Antibody Fv variants against the VasD lipoprotein of Rubellimicrobium mesophilum

A glutamate on a helical stretch marks this site on VasD, a type VI secretion lipoprotein, and beside it lie a strand edge and loops carrying both charges. Every structure and binding effect described here came from prediction and is at best a plausible estimate, since nothing was measured.

Target sequence, possibly a single domain: MNPGSDGADRPLTLTVLQLRATGAFEGADFFALQAPETALGGDLVSATQVTLAPGASASTTIPLDPATTALGILGGFRDPAGKAFRVVTPVTPGESANLAVAVTASGVAVSAA

Starting Fv: VH: EVQLVQSGAEVKKPGASVKVSCKASGYTNTLLSSYWVRQAPGQGLEWIGEINLMNGNTNFNEKFKSRATLTVDTSTSTAYLELSSLRSEDTAVYYCARGVQMAYWGQGTLVTVSS VL: DIQMTQSPSSLSASVGDRVTITCKASQNIDLGLAWFQQKPGKAPKGLIRSADILQSGVPSRFSGSGSGTDFTLTISSLQPEDFATYYCQQRSGLTLTFGQGTKVEIK

Backbone model:
């Protein structure tokens, strides 16, 4: 769900950020996070983007870097007001993780799959 | 794996412009920014500028800001550097790079500026 | 602008030697430092990002350390394929700056 000011639902890009530390990610506003390399500096390990058409689902496999201690998931909402545009979840370096990312009218959420 | 393939070598006269292309293929969903770097013969690496694909903003080395234009065609995953008002000291190999902290590099494009 | 100074500008070494290259920033750049390897006629190759994170496929004999203004690239046991020029690169805020390079030559 990614409605614009006209209420029409539009594609949503999810940015999955591999992080070595979470403080900068959790402290940044939505617009700063549109430039994550600048906002996160050395905390950012890598980034992968997944674009979802309205109502669609997708599955992807992302290689985890050994330095990664958390994932930051950023929703590229056209109107971020009142939405949970980011979520963070810890990961164990070197271990596989299966995660489900839900996108609703309230924003993004992550759970173990 | 991301692969970056650049356009071929160019020979230009002083005062002309050059446009170098850089096509990304493979795992392109890991490419947040497109960077341009050059290397004059026998010299080190010099950053020209970058374009952020998430917001479209550009940042430039001040040395190039008035002469460089950076664009991206997202439909073809191709980035472009245009450098105008060329001079002999612009002779260099021009590289594109992408990914967090320039993880991926193109093969380079030699641009020769001679009268 | 942030200036990056590498030391030494060149060095000669033998296979098996431990090689250390340093990079100093004119201002605090936290962990915003990367290392690149470049062989003659080739594009640079990323070795280390964020001061100490090894890039994928880079042998474990390469390591990085440091934070703030002083950074080190170490090759624990030099191999024949490691004879190259090495560059540090900073990213702090909106600008990027490379060091002048360190040429590692066969003795």
């Amino acid at each position: 769900m990614n409605p614009g000011s006209d209420g029409a639902d539009r594609p949503l890009t999810l940015t999955v950020l591999q992080l070595r530390a979470t403080g900068a990610f959790e402290g940044a506003d939505f617009f700063a996070l549109q430039a994550p390399e600048t906002a996160l500096g050395g905390d950012l390990v890598s980034a992968t983007q997944v674009t979802l058409a309205p109502g669609a689902s997708a599955s992807t496999t992302i290689p985890l870097d050994p330095a990664t201690t958390a994932l930051g998931i950023l929703g590229g909402f056209r109107d971020p007001a009142g939405k949970a545009f980011r979520v963070v979840t810890p990961v164990t370096p070197g271990e596989s993780a299966n995660l489900a990312v839900a996108v609703t009218a309230s924003g993004v959420a992550v759970s173990a799959a | 794996e991301v692969q970056l393939v650049q356009s071929g070598a160019e020979v230009k006269k002083p005062g002309a412009s050059v446009k170098v292309s850089c096509k990304a293929s493979g795992y392109t969903n890991t490419l947040l920014s497109s960077y341009w770097v050059r290397q004059a013969p026998g010299q080190g690496l010099e950053w020209i500028g970058e374009i952020n694909l998430m917001n479209g903003n550009t940042n430039f080395n001040e040395k190039f800001k008035s002469r460089a234009t950076l664009t991206v065609d997202t439909s073809t995953s191709t980035a472009y550097l245009e450098l105008s008002s060329l001079r002999s000291e612009d002779t260099a190999v021009y590289y594109c790079a992408r990914g967090v902290q320039m993880a991926y590099w193109g093969q380079g494009t030699l641009v020769t500026v001679s009268s | 602008d942030i200036q990056m100074t590498q030391s030494p500008s060149s060095l000669s070494a033998s296979v098996g030697d431990r090689v250390t290259i340093t990079c100093k920033a004119s201002q605090n750049i936290d962990l915003g430092l990367a290392w690149f390897q470049q062989k003659p006629g080739k594009a640079p190759k990323g070795l280390i990002r964020s001061a100490d994170i090894l890039q994928s496929g880079v042998p474990s004999r390469f390591s990085g350390s440091g934070s703030g203004t002083d950074f080190t690239l170490t090759i624990s046991s030099l191999q024949p394929e490691d004879f190259a020029t090495y560059y540090c690169q900073q990213r702090s805020g909106l600008t990027l700056t490379f060091g002048q390079g360190t040429k590692v030559e066969i003795k």

The prefixes H: and L: mark the binder's heavy and light chains, and target residues have no prefix. Numbering runs sequentially along each chain.

In the starting model, H:Ser33 and H:Tyr35 hydrogen-bonded to that glutamate, Glu37. H:Asn29 bonded to the Gln49 backbone, while L:Asp52 and L:Arg49 formed salt bridges with Arg20 and Asp65. Each mutant was made from and compared with the incumbent, the best design at that point.

1. H:L32K/H:V100R/L:D52W was expected to reduce affinity sharply. H:Leu32 in CDR-H1 had rested against Ala47 and Gln49, H:Val100 in CDR-H3 against Leu44 and Ser46, and L:Asp52 in CDR-L2 had paired with Arg20. The mutant could not be placed reliably. Charging two nonpolar contacts and removing a salt bridge could each have been costly.

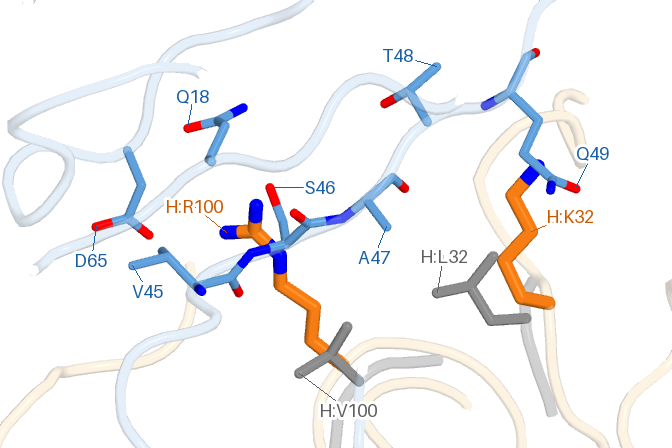
H:V100R and H:L32K overlaid on the earlier pose near Val45, Ser46, Ala47 and Gln49, with old side chains gray, new ones orange and target residues blue. Throughout, dashed lines are the polar contacts of just the one model drawn; the text goes by what most predictions agree on, which may be fewer bonds.

2. For H:T30D/H:S33F/L:L94G, predicted affinity was far lower, and the binding mode was uncertain. H:Thr30 had only grazed Ala47 and Thr48, as L:Leu94 in CDR-L3 had Thr38. Phenylalanine cannot replace the hydrogen bond from H:Ser33 to Glu37, though that change was not isolated.

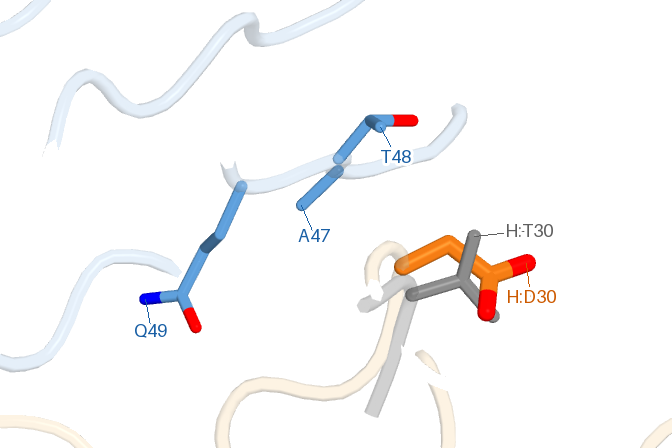
H:T30D beside Ala47, Thr48 and Gln49.

3. H:Y35H/H:M54T/L:I53Y was expected to be a much weaker binder and gave no dependable model. H:Tyr35 had bonded to Glu37, H:Met54 in CDR-H2 had covered Gln34 and Pro36, and L:Ile53 had fitted against Arg20, Val45 and Ala67. The shorter histidine and threonine may have fallen short of their partners, or the tyrosine may have crowded its patch.

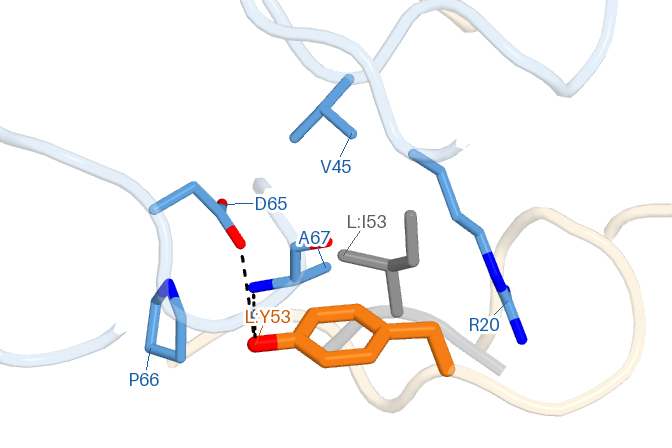
L:I53Y with Arg20, Val45, Asp65 and Ala67.

4. H:N29W alone lowered predicted affinity greatly. The CDR-H1 asparagine had bonded to the Gln49 backbone through both its side chain and its main chain. With tryptophan no convincing pose emerged, suggesting that a large ring suits this strand edge less well than a small amide.

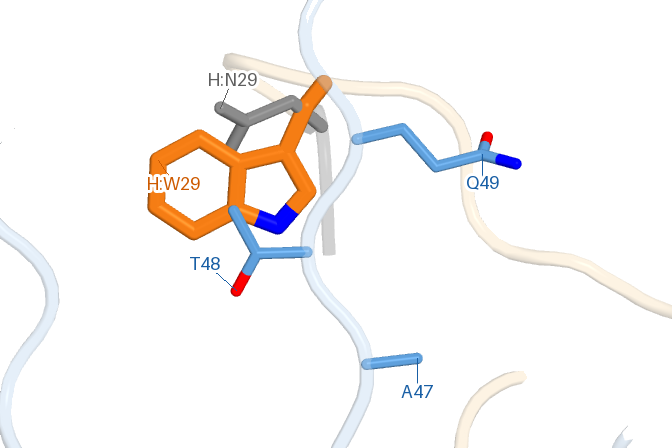
H:N29W next to Ala47, Thr48 and Gln49.

5. A large loss of affinity was also predicted for H:N29Y/H:V100N/L:G93Q, whose placement was unresolved. An aromatic ring again replaced the amide at Gln49, the valine against Leu44 became polar, and a side chain was added where L:Gly93 had skimmed Thr38. The result agreed with mutant 4 without singling out any change.

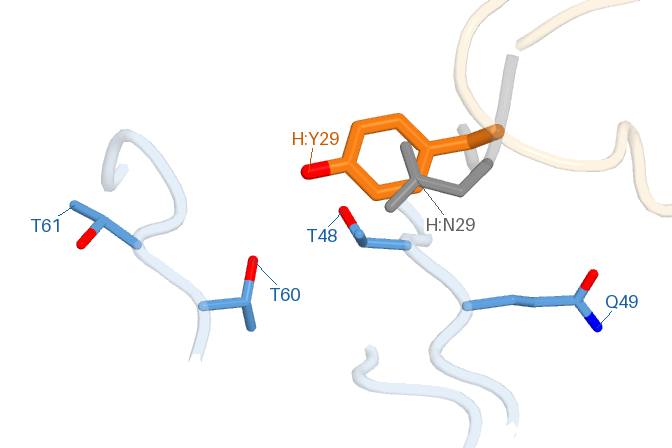
H:N29Y near Thr48, Gln49, Thr60 and Thr61.

6. H:T30G was expected to enhance affinity, and it became the incumbent. Threonine had brushed Ala47 and Thr48, and glycine was similarly marginal at Ala47 and Gln49. The main-chain bond from H:Asn29 to Gln49 disappeared, as did the contacts of H:Leu32 with Gln49 and H:Val100 with Ser46. These losses did not explain the gain, but glycine may have let CDR-H1 bend more comfortably.

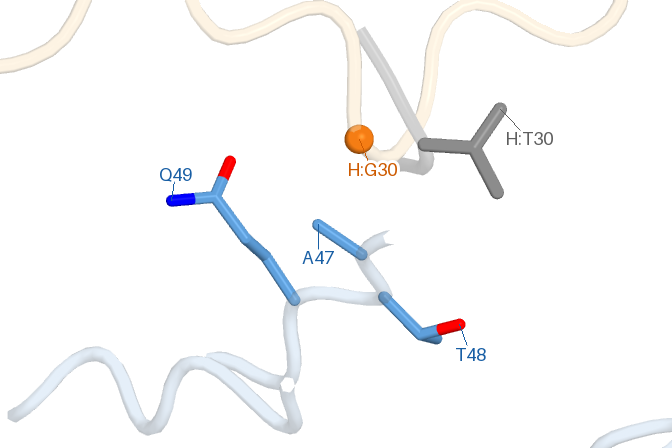
H:T30G with Ala47, Thr48 and Gln49.

7. With H:L32F/H:S33K/H:Y35N, predicted affinity fell steeply and no trustworthy pose remained. H:Leu32 had been nestled among Pro36, Glu37 and Ala47, while H:Ser33 and H:Tyr35 both bonded to Glu37. Lysine offered a complementary charge, but rebuilding all three positions probably spoiled the fit around the glutamate.

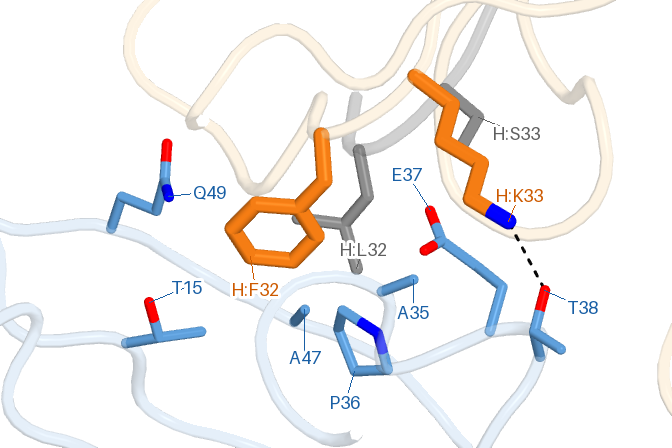
H:L32F and H:S33K around Pro36, Glu37, Thr38 and Ala47.

8. H:G30D/L:L94N was expected to be a weaker binder. The aspartate only grazed Ala47, and neighboring H:Asn29 stopped leaning on Gln49. L:Leu94 had by now settled against Thr38, which asparagine scarcely reached. Either loss could have contributed.

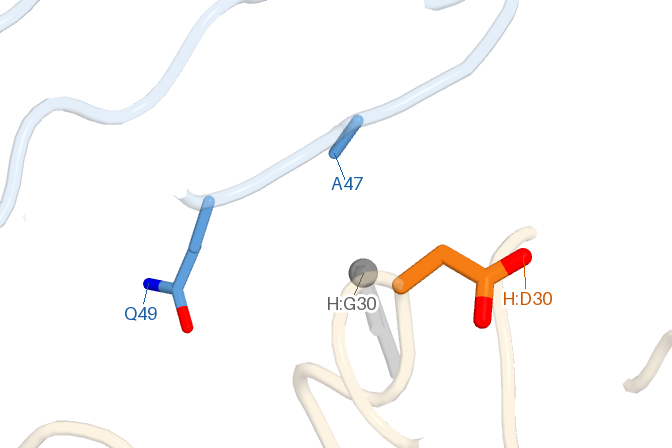
H:G30D beside Ala47 and Gln49.

9. Predicted affinity was higher for H:G56R/L:L94Y, and both changes were carried forward. Position H:56 in CDR-H2 made no lasting contact as either residue, while the tyrosine lay against Thr38 as leucine had. H:Glu50 gained a hydrogen bond to Thr38, L:Arg91 closed against that residue, and H:Leu32 regained Gln49. Better enclosure of Thr38 may have outweighed losing the bond from H:Ser33 to Glu37 and the contact of H:Met54 with Pro36.

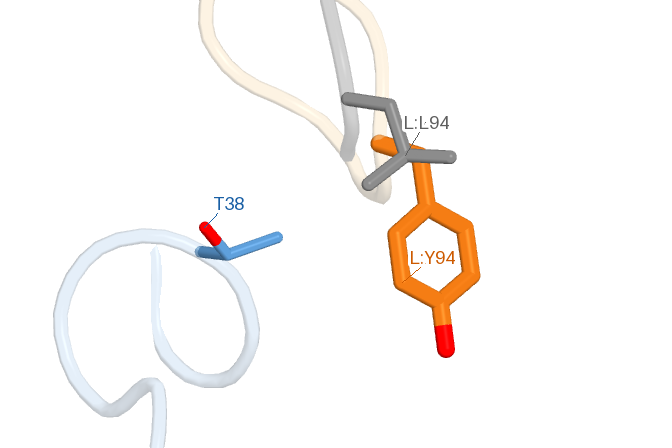
L:L94Y beside Thr38.

10. H:S34V was expected to be a stronger binder and took over as incumbent. Neither side chain at this CDR-H1 position engaged the target steadily, but H:Met54 recovered its contact with Pro36. The effect was presumably indirect, perhaps through firmer support of the heavy-chain loops.

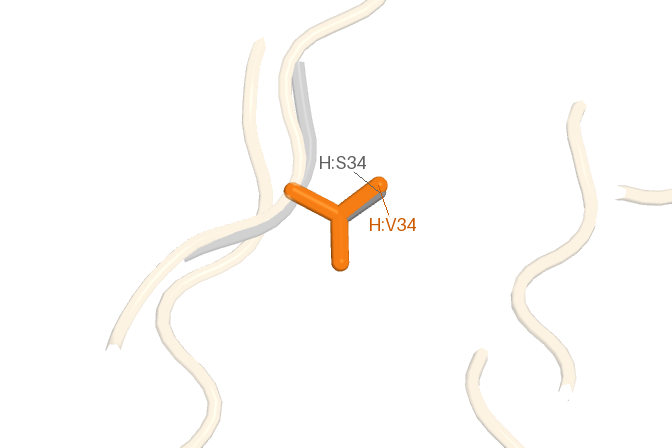
H:S34V, with no target residue close enough to be drawn.

11. H:S33R was expected to reduce affinity severely. Serine had been only lightly in touch with Glu37, and the arginine mutant could not be positioned with confidence. Despite the attractive charge, there was probably too little room for so long a side chain.

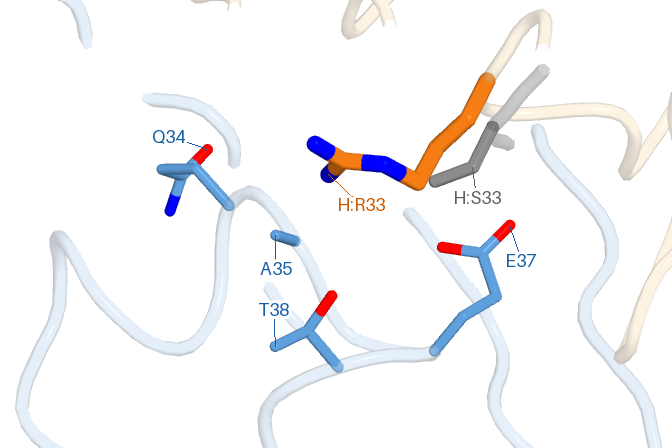
H:S33R among Gln34, Ala35, Glu37 and Thr38.

12. H:N52F/L:D30R/L:T95S raised predicted affinity and became the new incumbent. In CDR-H2, phenylalanine gave up the asparagine's bond to the Gln34 backbone, kept its contact with Ala35 and reached Thr38. In CDR-L1, arginine formed a salt bridge with Asp43, where aspartate had made no stable contact. Position L:95 stayed out of the interface, and L:Arg91 gained contact with Gly41. The ring and the charge reversal were both plausible contributors, but neither was tested alone.

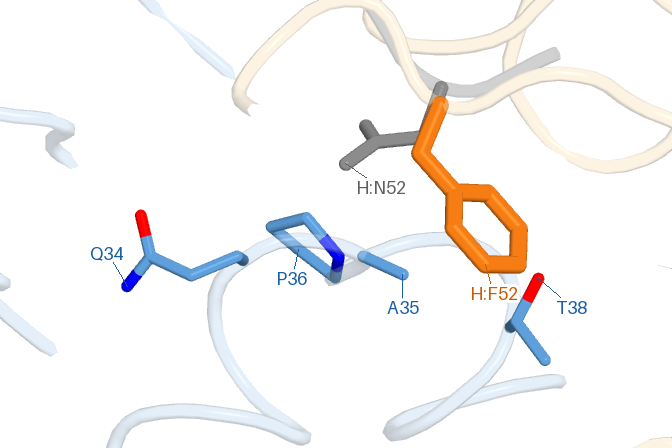
H:N52F with Gln34, Ala35, Pro36 and Thr38.

13. For H:G30N, predicted affinity was much lower. Glycine had lain loosely near Glu37, Ala47 and Thr48, whereas asparagine brushed only Ala47. H:Asn29 lost its hydrogen bond and packing at Gln49, and the H:Leu32 backbone let go of Glu37. A restored bond from H:Ser33 to Glu37 did not compensate, suggesting that the added side chain had unsettled the loop.

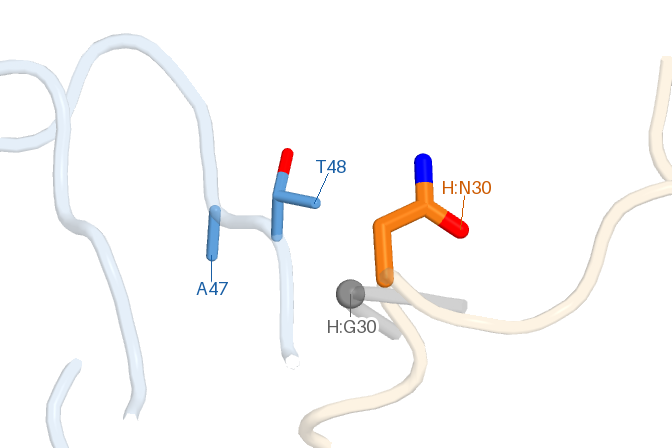
H:G30N near Ala47 and Thr48.

14. H:G30D, this time alone, was expected to be a far weaker binder. Aspartate likewise just reached Ala47. Hydrogen bonds were lost from the H:Asn29 side chain to Gln49, the H:Leu32 backbone to Glu37, and H:Glu50 to Thr38. Several starting contacts returned: the H:Asn29 main chain with Gln49, H:Ser33 with Glu37, and H:Val100 with Ser46. Since neutral asparagine also fared badly, loop shape seemed a likelier cause than charge.

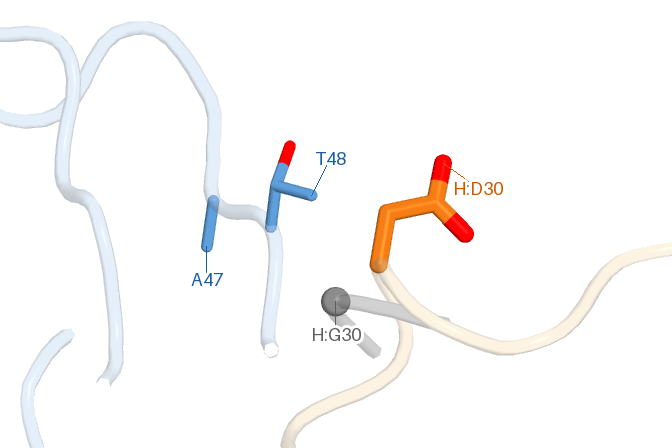
H:G30D near Ala47 and Thr48.

15. H:S33Y/L:R49L/L:S50N was expected to reduce affinity greatly. Unlike the marginal serine, tyrosine bonded to Ala35 and Thr38 and pressed against Ala35 and Glu37, but the pose shifted and H:Leu32 lost Glu37 and Ala47. Leucine at framework position L:49 forfeited the Asp65 salt bridge and the bond to the Val45 backbone. L:Asn50 kept its contacts with Arg20 and Gly42 but moved its hydrogen bond from the Gly42 backbone to that of Leu44. The new contacts apparently could not make up for the lost anchors.

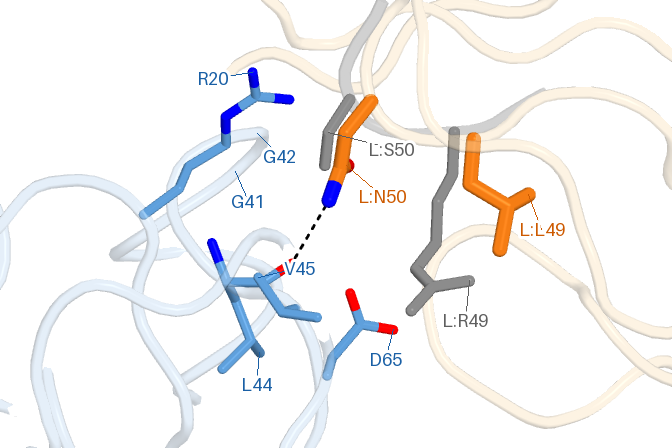
L:S50N and L:R49L with Arg20, Gly42, Leu44, Val45 and Asp65.

16. Predicted affinity dropped far below the incumbent's with H:Y35K/H:M54N. Lysine replaced the tyrosine's hydrogen bond to Glu37 with a salt bridge, and asparagine traded methionine's packing against Gln34 and Pro36 for hydrogen bonds to Gln34. H:Ser33 also bonded to Glu37, but H:Leu32 lost its hold there, H:Phe52 moved from Thr38 to Glu37, and H:Glu50 came close to that like charge. The added polar bonds probably did not repay the disturbed packing and repulsion.

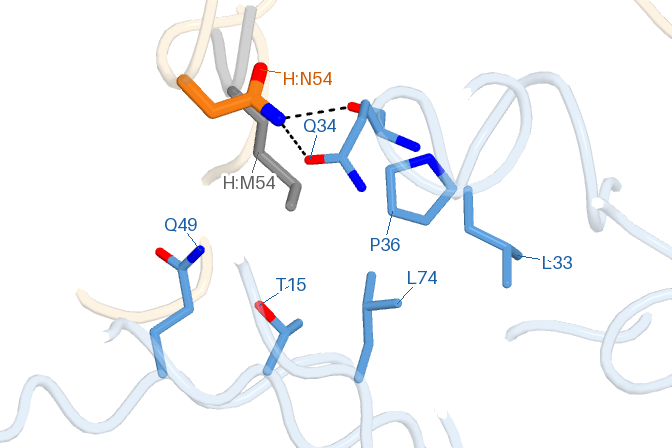
H:M54N near Leu33, Gln34 and Pro36.

Mutant 12 was the best design overall, carrying H:T30G/H:S34V/H:N52F/H:G56R/L:D30R/L:L94Y/L:T95S. Its predicted affinity was far higher than that of the starting Fv, and its interface was modelled with confidence.

Final Fv: VH: EVQLVQSGAEVKKPGASVKVSCKASGYTNGLLSVYWVRQAPGQGLEWIGEIFLMNRNTNFNEKFKSRATLTVDTSTSTAYLELSSLRSEDTAVYYCARGVQMAYWGQGTLVTVSS VL: DIQMTQSPSSLSASVGDRVTITCKASQNIRLGLAWFQQKPGKAPKGLIRSADILQSGVPSRFSGSGSGTDFTLTISSLQPEDFATYYCQQRSGYSLTFGQGTKVEIK

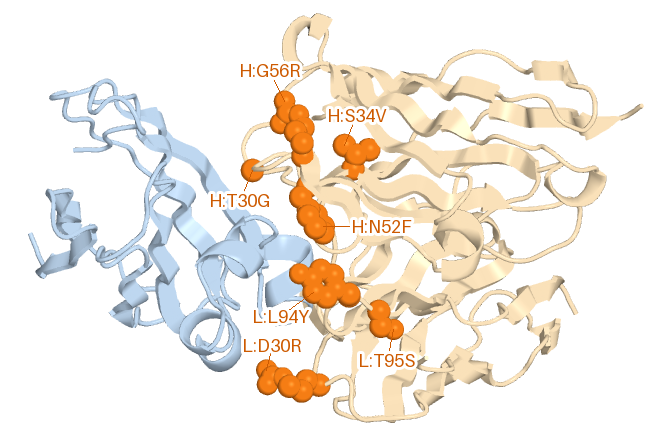
The final complex, with the target pale blue, the binder pale orange and side chains that differ from the start as orange spheres.

The predictions favored a close, uncharged fit around Glu37, with leucine at H:32, a small serine at H:33 and a tyrosine hydroxyl at H:35. Along the strand they favored an amide at H:29 for the Gln49 backbone, followed by glycine at H:30, with valine at H:34 helping indirectly. In the best model, Thr38 was enclosed by aromatic rings at H:52 and L:94 and bonded by H:Glu50 and L:Arg91. Nonpolar side chains at H:54, H:100 and L:53 covered Pro36, Leu44 and Val45, respectively. The light chain matched the target's charges, with L:Arg30 at Asp43, L:Arg49 at Asp65 and L:Asp52 at Arg20, although these pairings were never varied singly.

The predictions most clearly disfavored bulk at H:29 or H:33 and asparagine or aspartate at H:30. Mutants that placed a positive charge at H:33 or H:35 to meet Glu37, or made the nonpolar contacts polar, were also expected to bind much more weakly, though most carried other changes as well.